The starting design is a minibinder of 65 residues, modelled against a mycothiol-dependent maleylpyruvate isomerase metal-binding domain-containing protein from Actinomycetes. It rests on the target mainly through its first helix and its C-terminal loop. All structures and outcomes described here come from computation, not from experiment.

Target sequence: MDSSDVREATTELLRVLGPHTDRDWAAVPAGSLEWSCRTTATHIAHDLLAYAGQVAARPDTAYLPFDLTVRPSATPADILRVVTAAAGLLATALDASPADARAWHWGPCDPTGFAAMGTAEILLHTHDITQGLAVEWPPPGPLCERVLARLFPDAPDGDPAAVLLWCTGRGDLDGRERRTSWVWQAALTE

Starting binder sequence: MSEYQKKHLEAVELAKKLYRENKAIDDDDYSRFILSEEEAKEAKKKGLDVNLKTRELYIPDVLLH

A model of the two together, with the target as the first chain:
């Protein structure tokens, strides 16, 4: 996975959520999250920027000590522009990174891992927002499959979107109850 | 699960617990908390961003999926 996956996921987010930016995202929970759709959209931008910072600075022991916030006056459309900017910064940092680069994510993570996590944050939180807005959107299978291959190598077989949602505690899968505790495998083991 | 995944999961679960059990310092910023001395030591041991002098915990947004 690389910057092209992050860009593809961002394009899909804008296509799906762009038509709904006139709605009150602050009043609606994002799926089963404790966060509103507005807060969840800001969180996508934060994670993408945090990952861009990791790839760029390559810290070996922690995440960089910042969070992204938006101004109280920011509209949903403004926040989607912030998401686009954060995705662009991650994509640029990935393009500039050598394949042997390592940055901290609870261990040494490579550029493919940060690309996969960035793509996953876009897909999963777009799903959460679409659930809150009552917008029907199946996460795109090819992107879900690439995320699973890098972050959940032990995932069960099945429809990639359904499997990814189950892996991340967002639904049942073929008689398997939803997970209540999970982490992806981002850090490399050797 | 790898040793890295185990450490990550422990930190996520502790962060979620502290998030639920403590009131944030700022109502519009859900990332800063004052902990007890015991909570602060546990959080520091798990690799969370804690100042042991002030017992101030900072939960980075990236940990709160």
């Amino acid at each position: 996975m690389d910057s092209s996956d992050v860009r593809e996921a961002t394009t899909e987010l804008l296509r799906v959520l762009g038509p709904h930016t006139d709605r009150d995202w602050a009043a609606v929970p994002a799926g089963s999250l404790e966060w509103s759709c507005r807060t969840t959209a800001t969180h996508i931008a934060h994670d993408l920027l945090a990952y861009a910072g990791q790839v760029a600075a390559r810290p070996d022991t922690a995440y960089l000590p910042f969070d992204l916030t938006v101004r109280p006056s920011a509209t949903p459309a403004d926040i989607l522009r912030v998401v686009t900017a954060a995705a662009g910064l991650l994509a640029t940092a990935l393009d500039a990174s050598p394949a042997d680069a390592r940055a901290w994510h609870w261990g040494p993570c490579d550029p493919t891992g940060f690309a996969a996590m960035g793509t996953a944050e876009i897909l999963l939180h777009t799903h959460d927002i679409t659930q809150g807005l009552a917008v029907e959107w199946p996460p795109p299978g090819p992107l879900c499959e690439r995320v699973l291959a890098r972050l959940f190598p032990d995932a069960p077989d099945g429809d990639p979107a359904a499997v990814l949602l189950w892996c991340t505690g967002r639904g049942d899968l073929d008689g398997r109850e939803r997970r209540t505790s999970w982490v992806w495998q981002a850090a490399l083991t050797e | 699960m790898s040793e890295y995944q185990k450490k990550h999961l422990e930190a996520v679960e502790l962060a979620k617990k502290l998030y639920r059990e403590n009131k944030a310092i700022d109502d519009d910023d859900y990332s800063r908390f004052i902990l007890s001395e015991e909570e602060a030591k546990e959080a520091k041991k798990k690799g969370l961003d804690v100042n042991l002098k002030t017992r101030e915990l900072y939960i980075p947004d990236v940990l709160l999926h």

Along the binder's first helix, Y4, H8 and A11 gather around target W106, while Q5, H8 and L9 meet target V183. In the binder's terminal loop, D61 lies by target H43, H46 and D47, and the remaining residues rest against aromatic side chains. Below, target residues are identified as such, and all others belong to the binder.

The first candidate, H8->Y, has an estimated affinity close to that of the starting design. Tyrosine preserves the histidine's contacts with target H105, W106 and V183, and adds hydrogen bonds to target H105 and W184. The richer contacts bring no clear benefit here, and the starting design is retained.

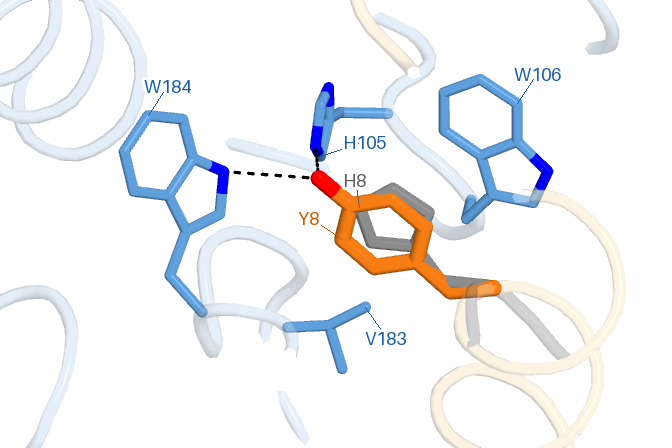
H8->Y is shown with the old side chain in gray, the new one in orange, and target H105, W106, V183 and W184 in blue. Only one of the repeated predictions is pictured each time, with dashes for its possible hydrogen bonds; some don't hold up in repeat predictions, and the text doesn't count them.

The Y19->V candidate is predicted to bind the target better. Tyrosine at this position in the first helix only grazes target E34 and W35, and valine makes no persistent contact, so the contacts do not explain the gain. This candidate becomes the best design so far.

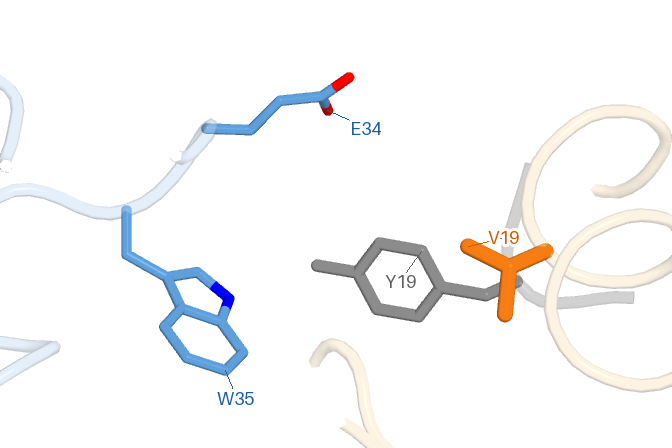
Y19->V is shown beside target E34 and W35.

Carrying Q5->L and D61->E, the binder is expected to attach less firmly. Leucine keeps the helix's contact with target Q185 and adds target V183. Glutamate hydrogen-bonds to target H43 but places its negative charge near target D47. Repulsion there may outweigh the added contacts, although neither mutation is tested alone. Both are dropped.

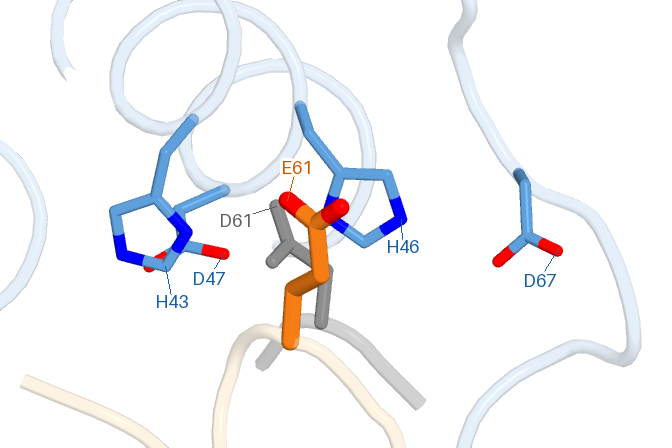
D61->E is shown among target H43, H46, D47 and D67.

The computed effect of combining L9->R, A11->E, K16->P and L64->V is strongly unfavorable for binding. No reliable bound arrangement emerges. Previously, L9 lay against target W182 and V183, A11 against target W106, and L64 against target W35. Charges at nonpolar contacts and a proline within the helix are plausible causes, but their shares cannot be separated.

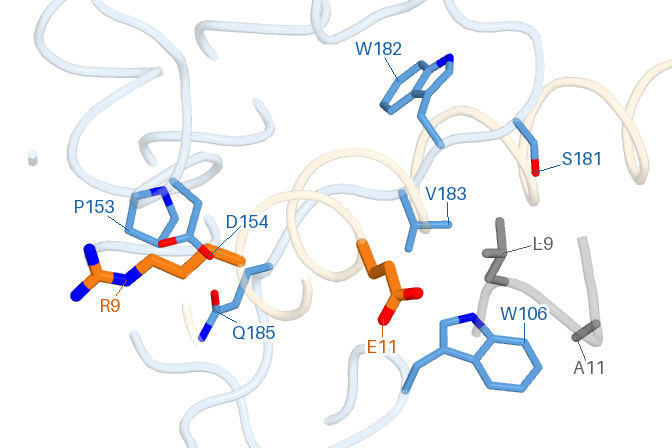
L9->R and A11->E are laid onto the earlier design's pose, near target W106, W182 and V183.

With S2->H, L9->W, V62->S and L64->S, affinity is estimated to be lower than that of the best design so far. The binder shifts: tryptophan extends the helix's contact to target S181, while residue 62 leaves target Y63 for target W182, and L63 loses target W106. The small polar serines may hold the terminal loop poorly on this aromatic surface.

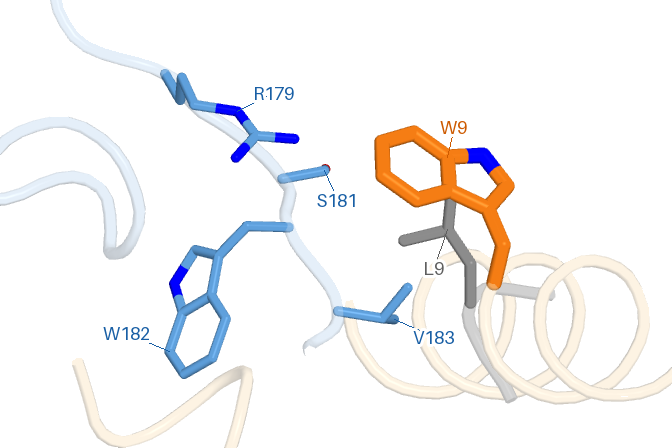
L9->W is shown with target R179, S181, W182 and V183.

The candidate combining H8->Y, D29->N, D61->A and V62->P is predicted to bind better. Y8 again hydrogen-bonds to target H105 and W184. In the binder's middle loop, N29 bonds to the backbone of target L68, where aspartate had no lasting contact. A61 sits against target H46 and D47 without bringing a like charge, and P62 extends the valine's contact with target Y63 to target A50 and Y51. Nearby, D28 gains a salt bridge to target R38.

Removing negative charge near an acidic stretch of the target and seating the terminal loop more closely may both help. No single mutation can be credited, and H8->Y alone was neutral earlier. All four are carried forward with V19.

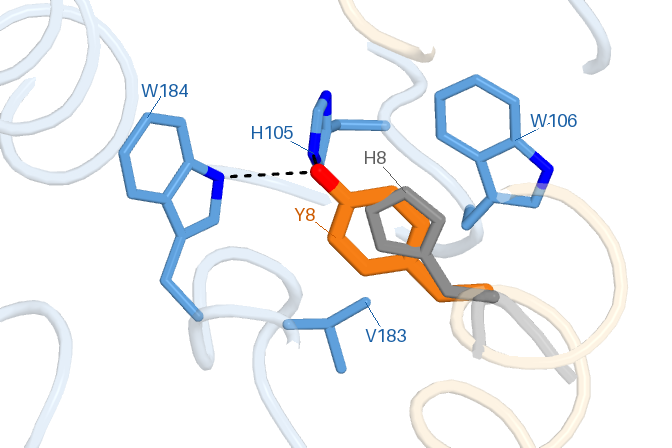
H8->Y is shown within this combination, alongside target H105, W106, V183 and W184.

Bearing Y30->S and P62->L, the binder is expected to hold the target less firmly. Serine gives up the middle-loop tyrosine's contacts with target W35 and T39. Leucine keeps target Y63 and reaches target W106, but leaves target A50 and Y51, and the D28 salt bridge also disappears. Either loop could be responsible, and neither mutation is kept.

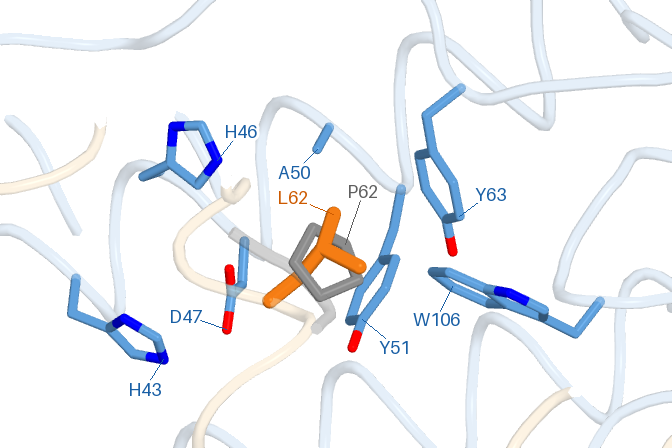
P62->L is shown with target D47, A50, Y51, Y63 and W106.

For Y8->I with S31->K, the modelled effect on binding is highly unfavorable. Of the tyrosine's partners, isoleucine retains only target W106, and its side chain cannot form hydrogen bonds. Lysine gains contacts with target H46, D67 and the backbone of target L68. The loss at position 8 seems the likelier cause, though the pair does not isolate it.

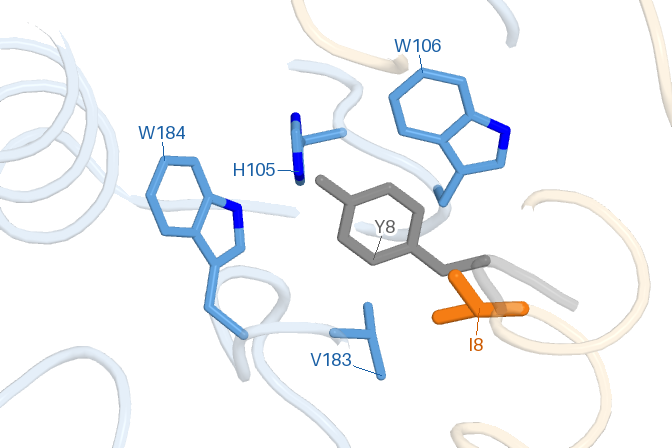
Y8->I is shown facing target H105, W106, V183 and W184.

The affinity of the candidate with N22->G and Y30->L is estimated to be far higher than that of the best design so far. Residue 22 has no stable target contact before or after, and leucine meets target W35 and T39 just as tyrosine did. Around them, V19 now reaches target W35, R20 meets target E34, and N29 trades its bond to target L68 for one to target D67. A flexible glycine and a smaller hydrophobic side chain may together let this region settle against the target. Both mutations are carried forward.

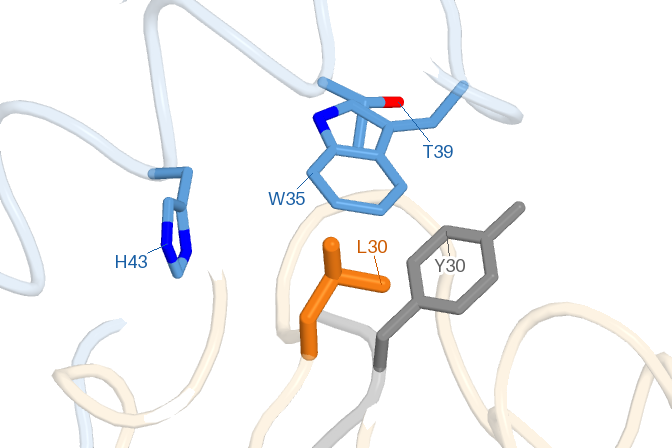
Y30->L is shown next to target W35, T39 and H43.

The Y4->E candidate is predicted to bind about as well as the best design so far. Tyrosine near the start of the helix lies against target W104, W106 and G107, whereas glutamate only brushes target W106. These contacts apparently contribute little, but with nothing gained, Y4 stays.

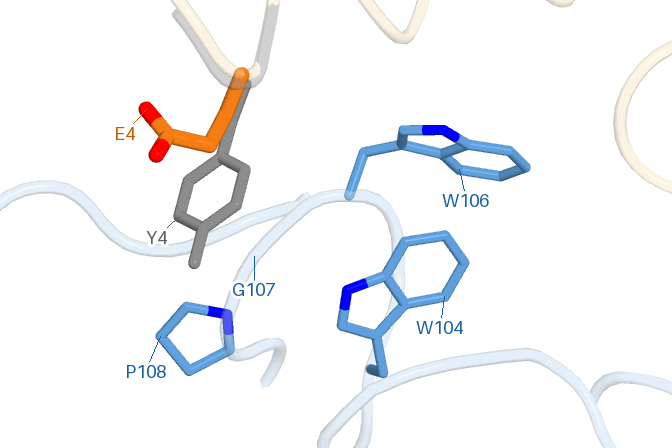
Y4->E is shown near target W104, W106, G107 and P108.

Carrying S36->T and E56->I, the binder is expected to attach much less firmly. It can no longer be placed on the target with confidence. Neither S36, in a loop, nor E56, on the second strand, had a steady target contact, so any explanation is indirect, perhaps involving the binder's own fold.

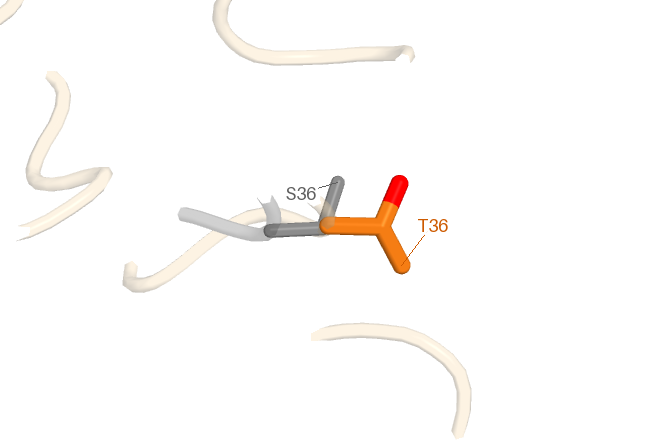
S36->T is shown, with no target residue close enough to draw.

Together, L30->M, P60->V, P62->I and L64->H have a strongly unfavorable computed effect. The binder moves, with residue 30 losing target T39 and residue 60 losing target W106. Isoleucine vacates the proline's site at target A50, Y51 and Y63, and histidine loses the leucine's close fit against target W35 and H43. Replacing both prolines may loosen a loop whose shape positions its neighbors.

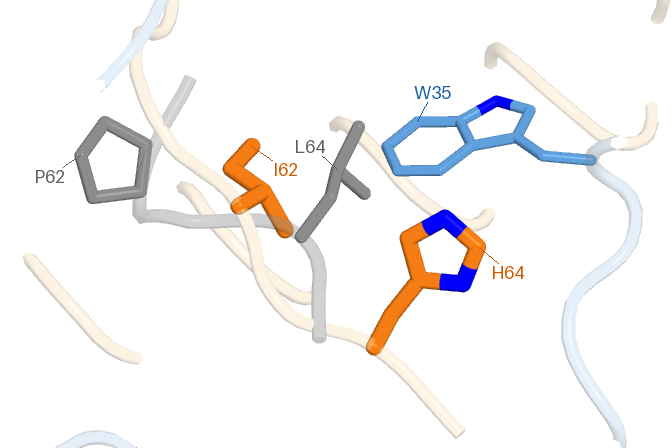
L64->H and P62->I are shown with target W35, the old binder laid onto the new pose.

With L30->S and L63->Y, the estimated affinity falls far below that of the best design so far. Serine hydrogen-bonds to target H43 and tyrosine to target W104, while their contacts with target W35 and W106, respectively, persist. However, the binder is displaced and Y8 loses its hold on target H105. The new polar bonds appear not to compensate for this rearrangement.

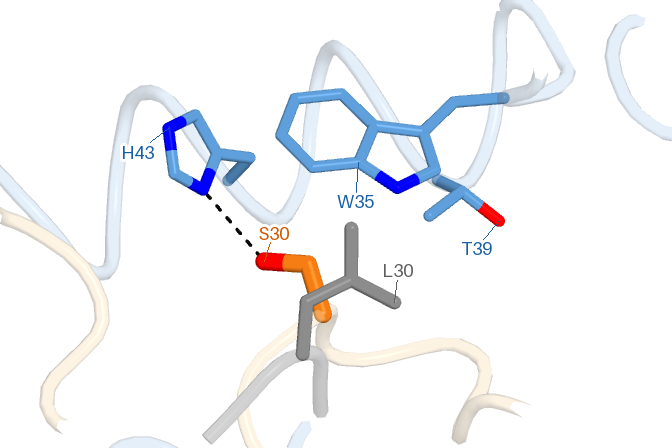
L30->S is shown beside target W35, T39 and H43.

The candidate with Y8->V, R32->N, Y58->R and H65->N is predicted to bind far worse. Valine loses the hydrogen bonds to target H105 and W184. On the strands, the salt bridge to target D67 passes from residue 32 to residue 58. N65 keeps the histidine's contacts with target E121, W182 and W184, but not its backbone bond to target R170. A smaller aliphatic residue at position 8 again accompanies a large loss, which suggests, without proving, that the ring matters.

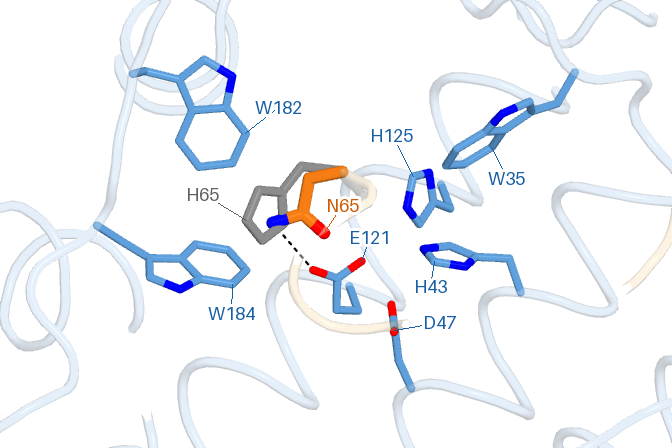
H65->N is shown among target E121, H125, W182 and W184.

Carrying E56->I alone, the binder is expected to attach far less firmly. Neither side chain engages the target, yet the binder shifts, separating V19, R20 and D27 from target W35, E34 and T39, respectively. This mutation could therefore account for the earlier result with S36->T. Direct contacts offer no reason, and the glutamate may instead support the binder's structure.

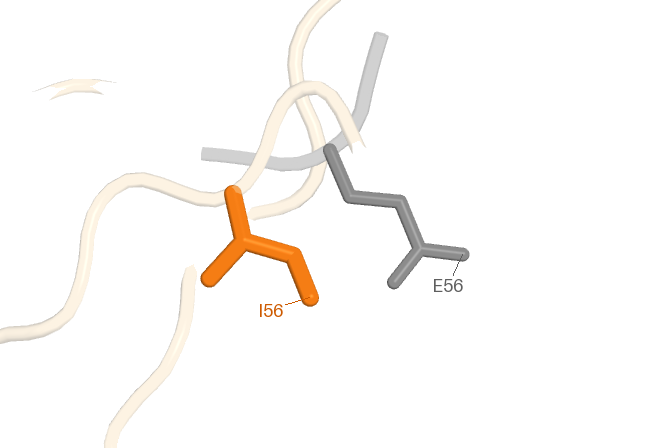
E56->I is shown with the old binder laid onto the new pose and no target residue near enough to draw.

The modelled effect of L30->P is unfavorable for binding. Proline still meets target W35 and T39 and adds target H43, but V19 loses target W35 and R20 loses target E34. Its constrained backbone may reshape the middle loop at the expense of the adjoining helix.

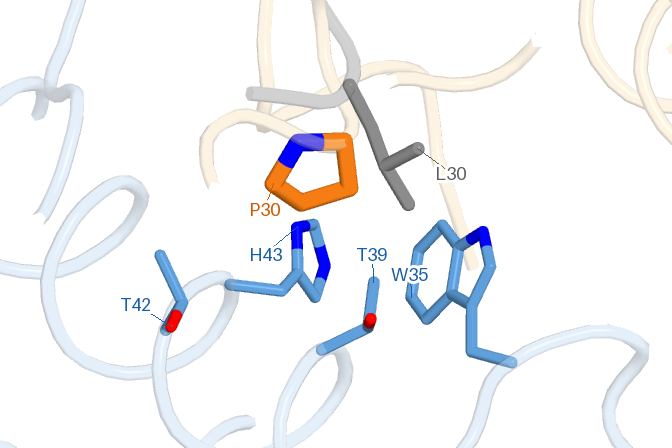
L30->P is shown with target W35, T39, T42 and H43.

For D27->V with H65->Q, affinity is estimated to be far lower than that of the best design so far. No dependable complex is obtained, so the new contacts are unknown. D27 had bonded through its backbone to target T39, while H65 bonded to target E121 and R170 and lay against target W182 and W184. Disturbing either site could explain the loss.

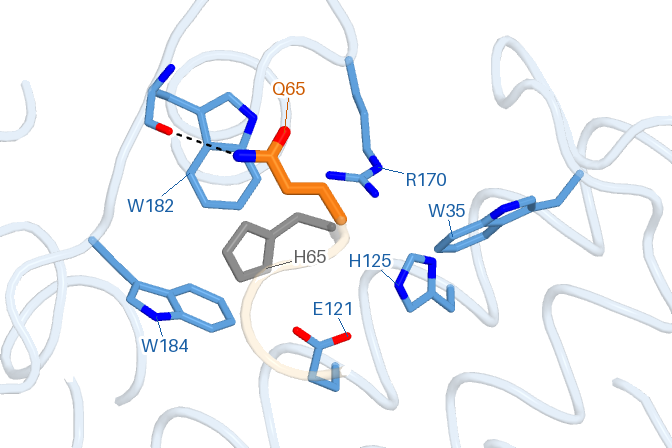
H65->Q is shown with target E121, H125, R170, W182 and W184.

The best design overall is the candidate that introduced N22->G and Y30->L, which also carries H8->Y, Y19->V, D29->N, D61->A and V62->P. It is predicted to bind far better than the starting design, with a confidently modelled interface.

Final binder sequence: MSEYQKKYLEAVELAKKLVREGKAIDDDNLSRFILSEEEAKEAKKKGLDVNLKTRELYIPAPLLH

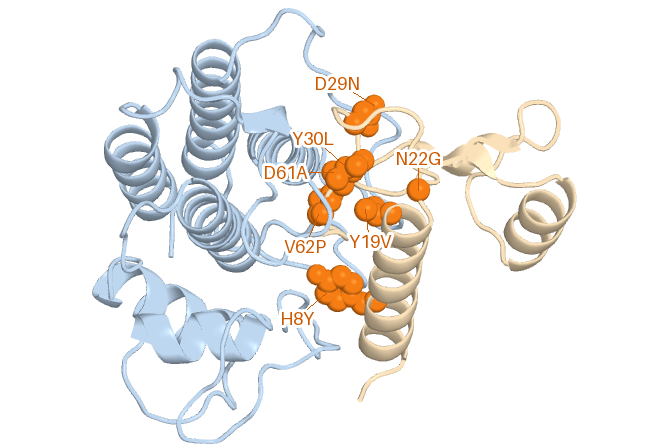
The whole final complex is shown with the target in pale blue, the binder in pale orange, and side chains that differ from the start as orange spheres.

Against this target, the predictions favor an interface shared among the first helix and two loops. On the helix, they favor an aromatic residue capable of hydrogen bonding at position 8, facing target H105, W106 and W184, with nonpolar residues at 9, 11 and 12 covering target W106 and V183. Valine is preferred to tyrosine at 19, whereas the ring at 4 appears dispensable. In the middle loop, the favored combination is glycine at 22, neutral asparagine at 29 beside target D67, and leucine at 30 against target W35 and T39, flanked by salt bridges from D28 and R32. The terminal loop fares best with prolines at 60 and 62, a small uncharged residue at 61, leucines at 63 and 64, and histidine at 65 near target E121.

The predictions disfavor proline at 30 and isoleucine at 56, even though the latter lies away from the interface. With less certainty, because these mutations came in groups, they also argue against aliphatic residues at 8, charges at 9 and 11, proline within the helix, an acidic side chain near target D47, and serine in place of the loops' hydrophobic contacts.